The target is a type II toxin-antitoxin system PemK/MazF family toxin from Nitrobacteraceae.

Target sequence: MAPPFRRGDMVWSYFPFAETPDIPARTRHAAIIIGAFSAIDASKMLGHQAPAYGAAVAVYTSSQVRKFGDSLPIGIIQVPLDRARQNKNSSAFFIDTRVRAYLPIHKGYFPDLDTPDHGLIASIDPGLFRRVMEEFARVNERAREQIVTVGPLRPR

Starting minibinder: MEELKKRLEELLDEYDKKYEEAKDEDEKEKYGRAINFIDLALGGIPKQNEKEVKRFLKIALEYVEQ

Every structure and binding outcome here is computed, and none is measured.

What do N36F and L42E do to binding? In the starting design, our first reference, binder N36 hydrogen-bonds to the backbone of target A36 and rests against target F37, while binder L42 grazes target N140.

Prediction: Binding weakens, and the candidate cannot be placed reliably. Phenylalanine's side chain cannot make that hydrogen bond, though L42E may share the blame.

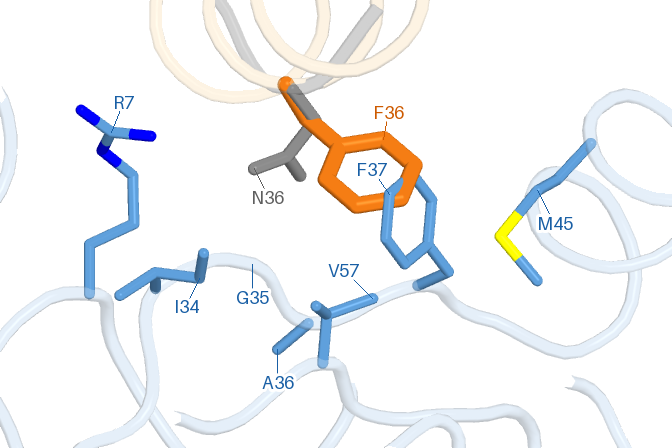
N36F overlaid near target A36 and F37, with the old side chain gray, the new one orange and target residues blue. Each close-up shows one of several predicted models, with close polar atoms joined by dashes; some don't hold up in repeat predictions, and the text doesn't count them.

Do K5R and R55W make binding stronger? Binder K5 brushes target E141, and binder R55 hydrogen-bonds to the backbone of target K44 and M45.

Prediction: No, it appears weaker, with no dependable binding position. Rigid tryptophan may miss the backbone oxygens that arginine reaches, but its effect is not isolated.

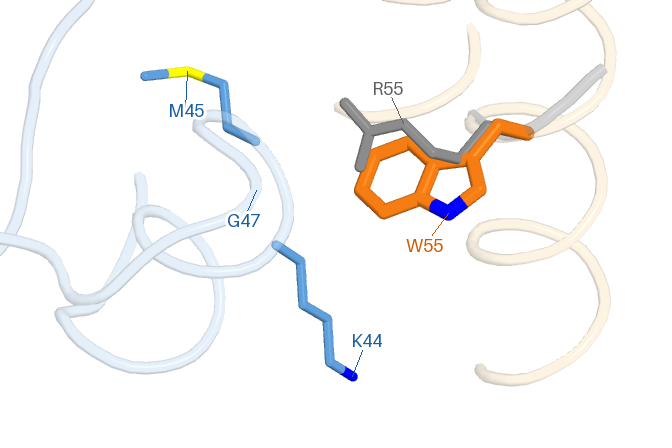
R55W overlaid near target K44, M45 and G47.

Is a candidate with I35V and Y63H tighter or looser than the reference? Binder I35 leans on target R7. Binder Y63 hydrogen-bonds to target D41 and K44 and lies against D41.

Prediction: Looser, and its placement is uncertain. Both side chains shorten, perhaps leaving their partners out of reach.

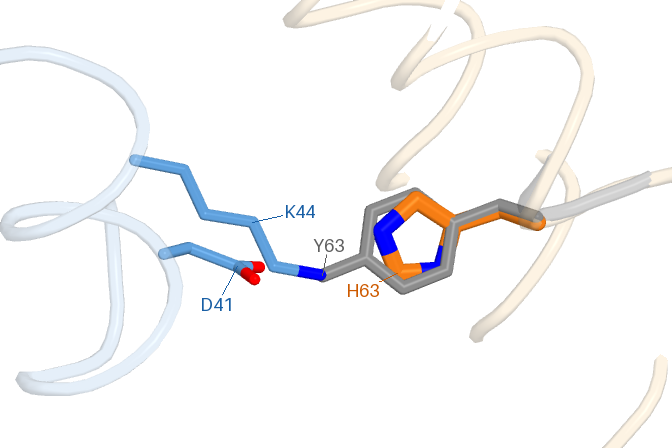
Y63H overlaid near target D41 and K44.

What happens when N36F is paired with R55K? Both original residues hydrogen-bond to the target's backbone, N36 at A36 and R55 at K44 and M45.

Prediction: Binding strength decreases, and no convincing complex forms. Lysine keeps the charge but lacks arginine's forked hydrogen-bonding group, so both backbone attachments may suffer.

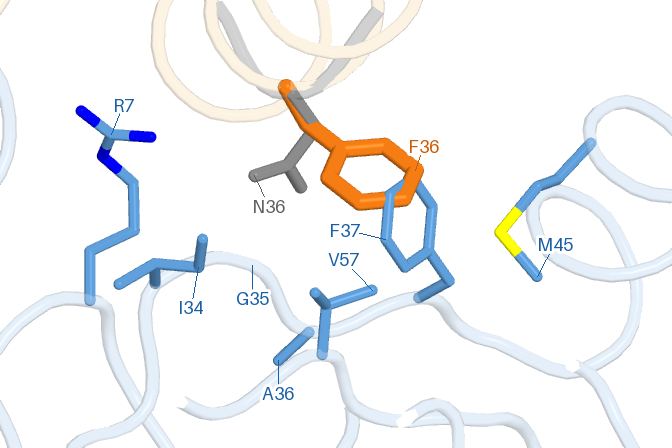
N36F overlaid beside target G35, A36 and F37.

Does the binder hold more strongly with R7K and E9K? Neither original residue, both in its first helix, keeps in contact with the target.

Prediction: Yes, and this candidate becomes the reference. Binder K7 stays unengaged, while K9 grazes target E141. Exchanging a negative charge for a positive one near that glutamate may help, although the contact is slight.

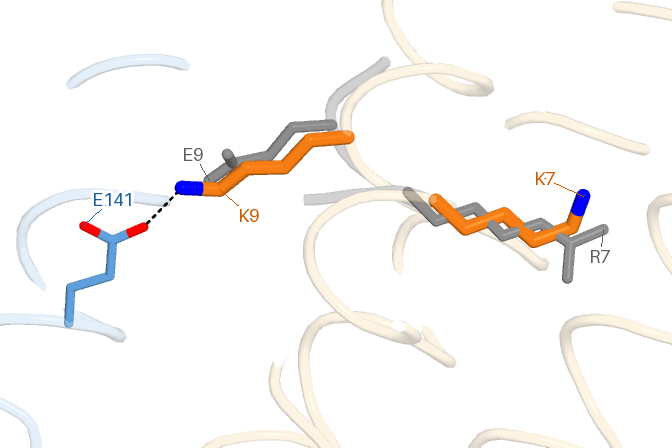
E9K and R7K, shown with target E141.

Do G44Q and Q48G tighten or loosen binding? Binder G44, in the second helix, and Q48, in the following loop, have no lasting target contacts.

Prediction: Binding is much tighter, and both replacements are carried forward. Neither new residue engages the target steadily, so contacts do not explain the gain. Glutamine may stabilize the helix better than glycine, while glycine may ease the turn.

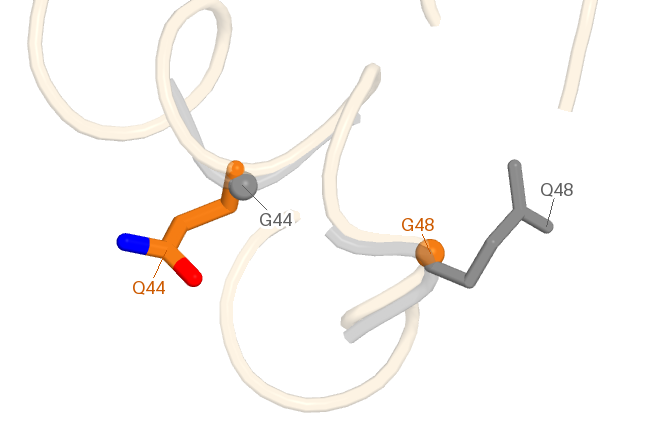
G44Q and Q48G, with no target residue near enough to draw.

How do K5R and Y19V affect binding? Binder K5 now forms a salt bridge with target E141, and binder Y19 skims target R6 and R7.

Prediction: Binding strength falls. The binder shifts, leaving V19 unengaged and R5 against the similarly charged target R144. Binder E52 gains a salt bridge to target R154, but binder E25 and D39 lose theirs to target R6 and R7, probably a poor exchange.

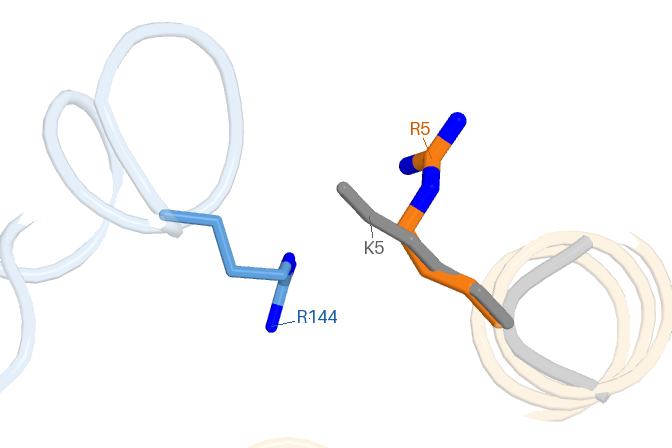
K5R near target R144, with the earlier binder superimposed.

Is binding stronger with P46K and R55K? Binder P46 lightly contacts target N140, while binder R55 holds the backbone of target K44 and M45.

Prediction: No, it appears far weaker, without a reliable arrangement. Losing arginine's hydrogen bonds would fit the earlier results at position 55, though removing proline could also reshape the second helix's end.

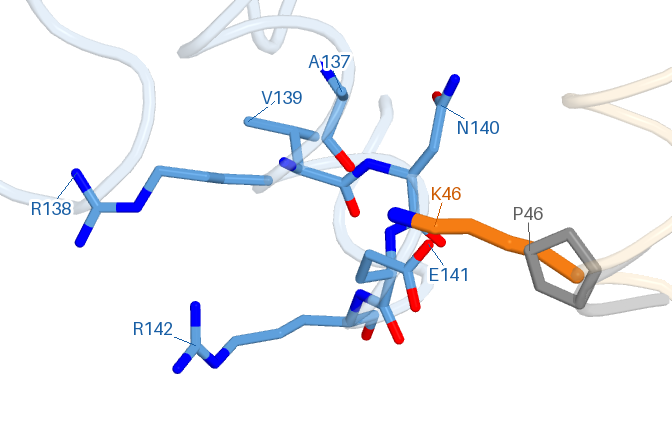
P46K overlaid near target N140 and E141.

Is the candidate carrying D16M and F37L tighter or looser? Binder D16 just reaches target R7, and binder F37 nestles among target F37, D41, K44 and M45.

Prediction: Far looser. In a shifted complex, binder M16 meets target M133, and L37 retains only target F37. New salt bridges form elsewhere, but the one from binder K5 to target E141 breaks. Leucine probably covers this patch less fully than the ring does.

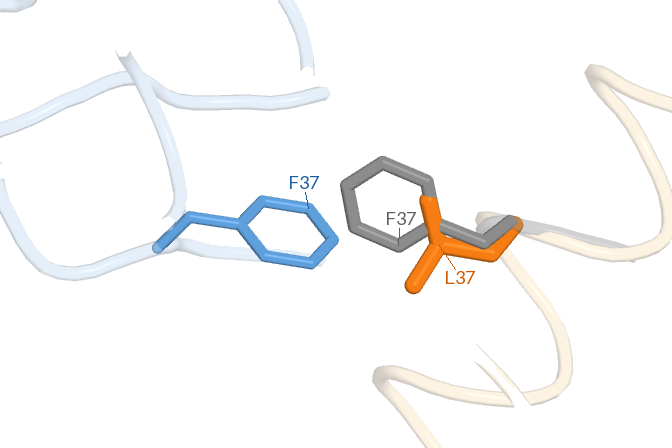
F37L beside target F37, with the earlier binder superimposed.

What is the effect of E29M and Y63I? Binder E29 brushes target A2, while binder Y63 lies against target D41 and K44 and hydrogen-bonds to both.

Prediction: Binding strength increases, making this the reference. M29 settles against target A2, and I63 has no persistent target contact. Methionine plausibly suits the nonpolar alanine, though either replacement could be responsible. The tyrosine's hydrogen bonds seem dispensable here.

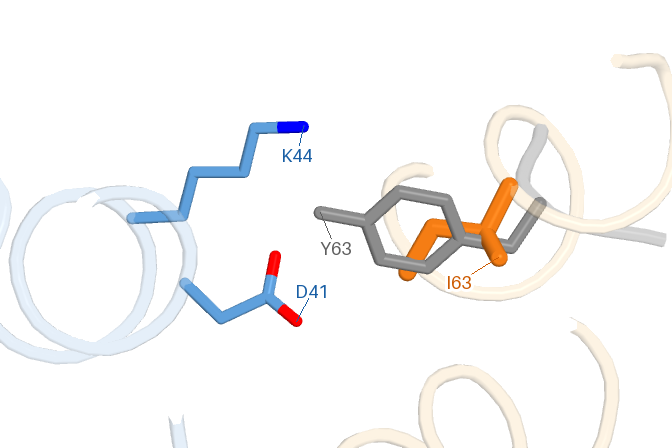
Y63I, shown with target D41 and K44.

Do D16E and G43M strengthen binding? Binder D16 and G43 make only glancing contact with target R7 and N140, respectively.

Prediction: No, it appears comparable, and the reference stands. E16 forms a salt bridge with target R7, and M43 rests on target F136. These favorable-looking contacts leave the absence of a gain unexplained.

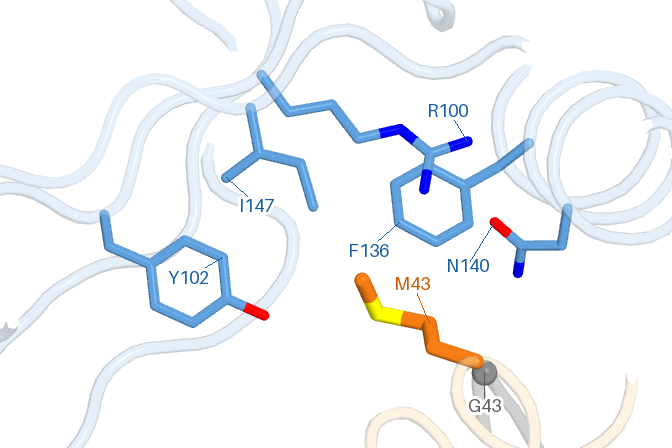
G43M, shown with target Y102, F136 and N140.

With G43M and E65A, is binding tighter or looser? Binder G43 grazes target N140, and binder E65, in the third helix, has no regular target partner.

Prediction: Neither; affinity roughly matches the reference, which stays. M43 again meets target F136, while A65 remains unengaged. This extra hydrophobic contact seems to add little in either pairing.

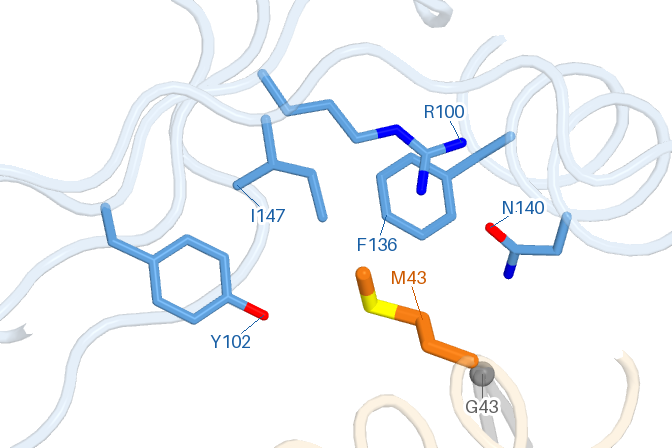
G43M among target R100, F136 and I147.

How does binding respond to F37N and K47H? Binder F37 sits against target F37, D41, K44 and M45, while binder K47 skims target E145.

Prediction: It weakens sharply, leaving no trustworthy placement. Small, polar asparagine is probably a poor substitute for a broad hydrophobic ring, although K47H may contribute.

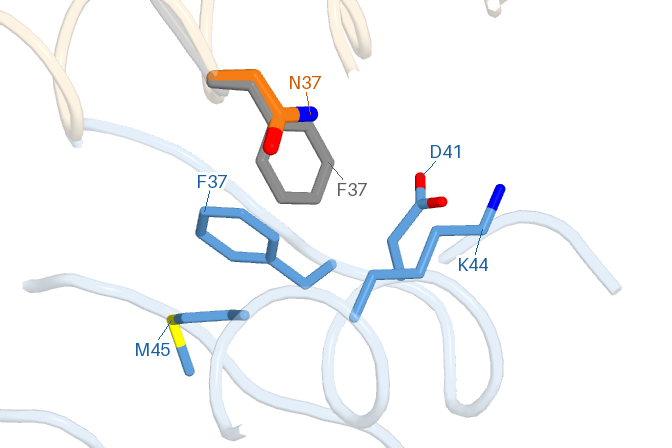
F37N overlaid among target F37, D41, K44 and M45.

Does a candidate with R33K and F37H bind more strongly? Binder R33 forms a salt bridge with target D41, near the positive target K44. Binder F37 touches both, along with target F37 and M45.

Prediction: No, it appears much weaker, and its position is unresolved. Histidine keeps a ring but is smaller and more polar, suggesting that aromaticity alone is insufficient. Lysine might also compromise the salt bridge.

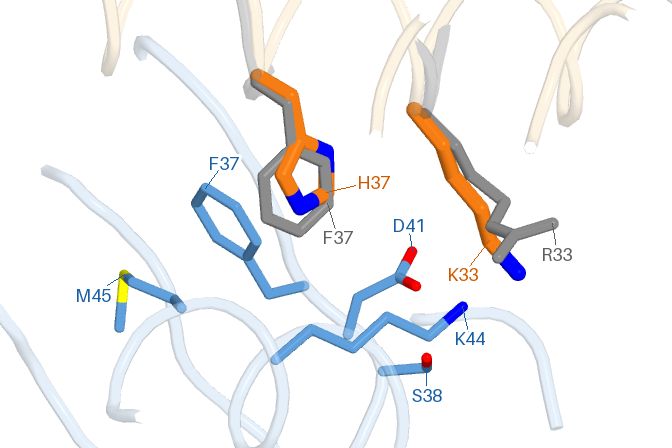
F37H and R33K overlaid near target F37, D41, K44 and M45.

Do D16Y and N36Y give a tighter or a looser binder? Binder D16 brushes target R7, while binder N36 bonds to the backbone of target A36 and touches target F37.

Prediction: Much looser, with no well-defined complex. Like phenylalanine, tyrosine at position 36 may crowd the target's strand and forfeit the hydrogen bond, though neither is tried alone.

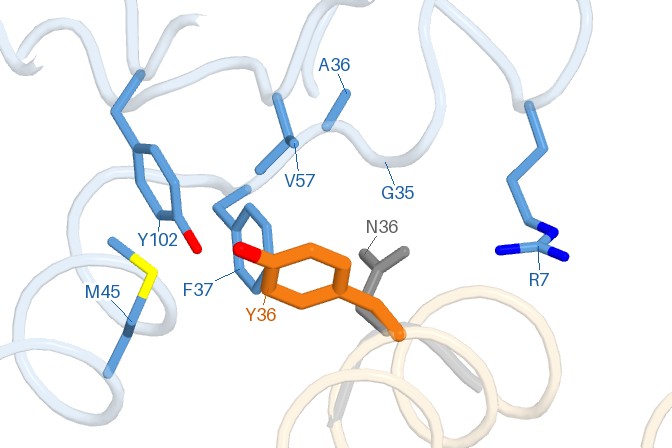
N36Y overlaid near target A36, F37 and Y102.

What do M29E and D39S do to binding strength? Binder M29 rests on target A2, and binder D39 forms a salt bridge with target R7.

Prediction: It drops steeply. The binder shifts, E29 has no stable partner, and S39 only grazes target Y102. Binder K5, E25 and I35 lose their contacts with target E141, R6 and R7, respectively. Removing the aspartate may unfasten this basic loop, compounding the loss of methionine's contact.

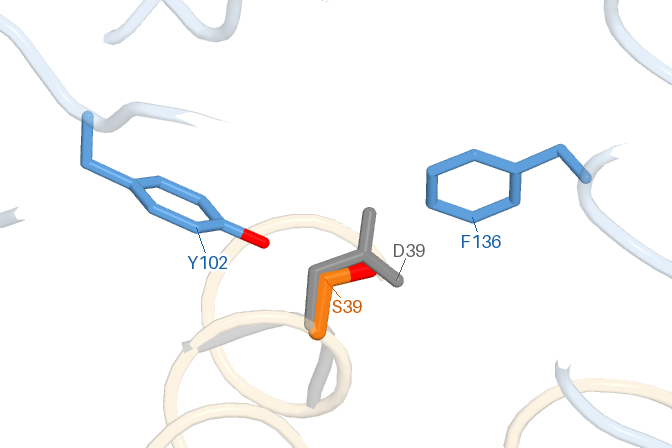
D39S near target Y102 and F136, with the earlier binder superimposed.

The best design carries R7K, E9K, E29M, G44Q, Q48G and Y63I. Its interface is modelled with confidence, and it is predicted to bind far better than the start.

Final sequence: MEELKKKLKELLDEYDKKYEEAKDEDEKMKYGRAINFIDLALGQIPKGNEKEVKRFLKIALEIVEQ

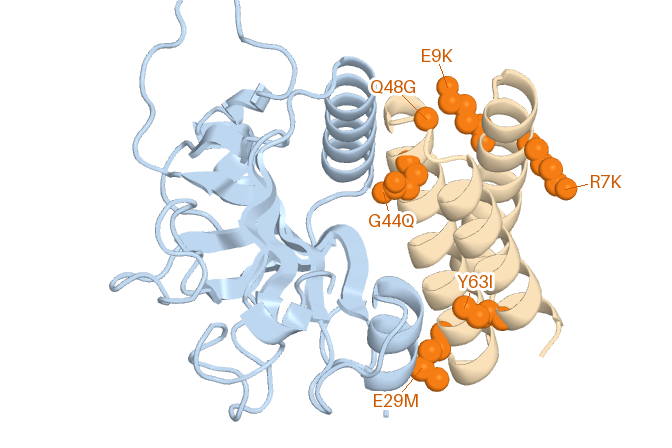
The final complex, with the target pale blue, the binder pale orange and side chains that differ from the start as orange spheres.

What, then, does this target want? The predictions favor a hydrophobic center, with binder F37 and L40 against target F37 and M45, supported by binder F56 on target M45 and I59 on target K44. Binder N36 and R55 supply hydrogen bonds to the target's backbone. Around them, complementary charges pair binder E25 with target R6, D39 with R7, R33 with D41, and K5 with E141.

The predicted gains come in pairs outside that center: lysines at binder positions 7 and 9, methionine at 29 with isoleucine at 63, and above all glutamine at 44 with glycine at 48. Although no replacement is tested alone, the predictions argue against smaller or more polar residues at binder position 37, bulky rings at 36, and giving up the arginine at 55 or the negative charge at 39.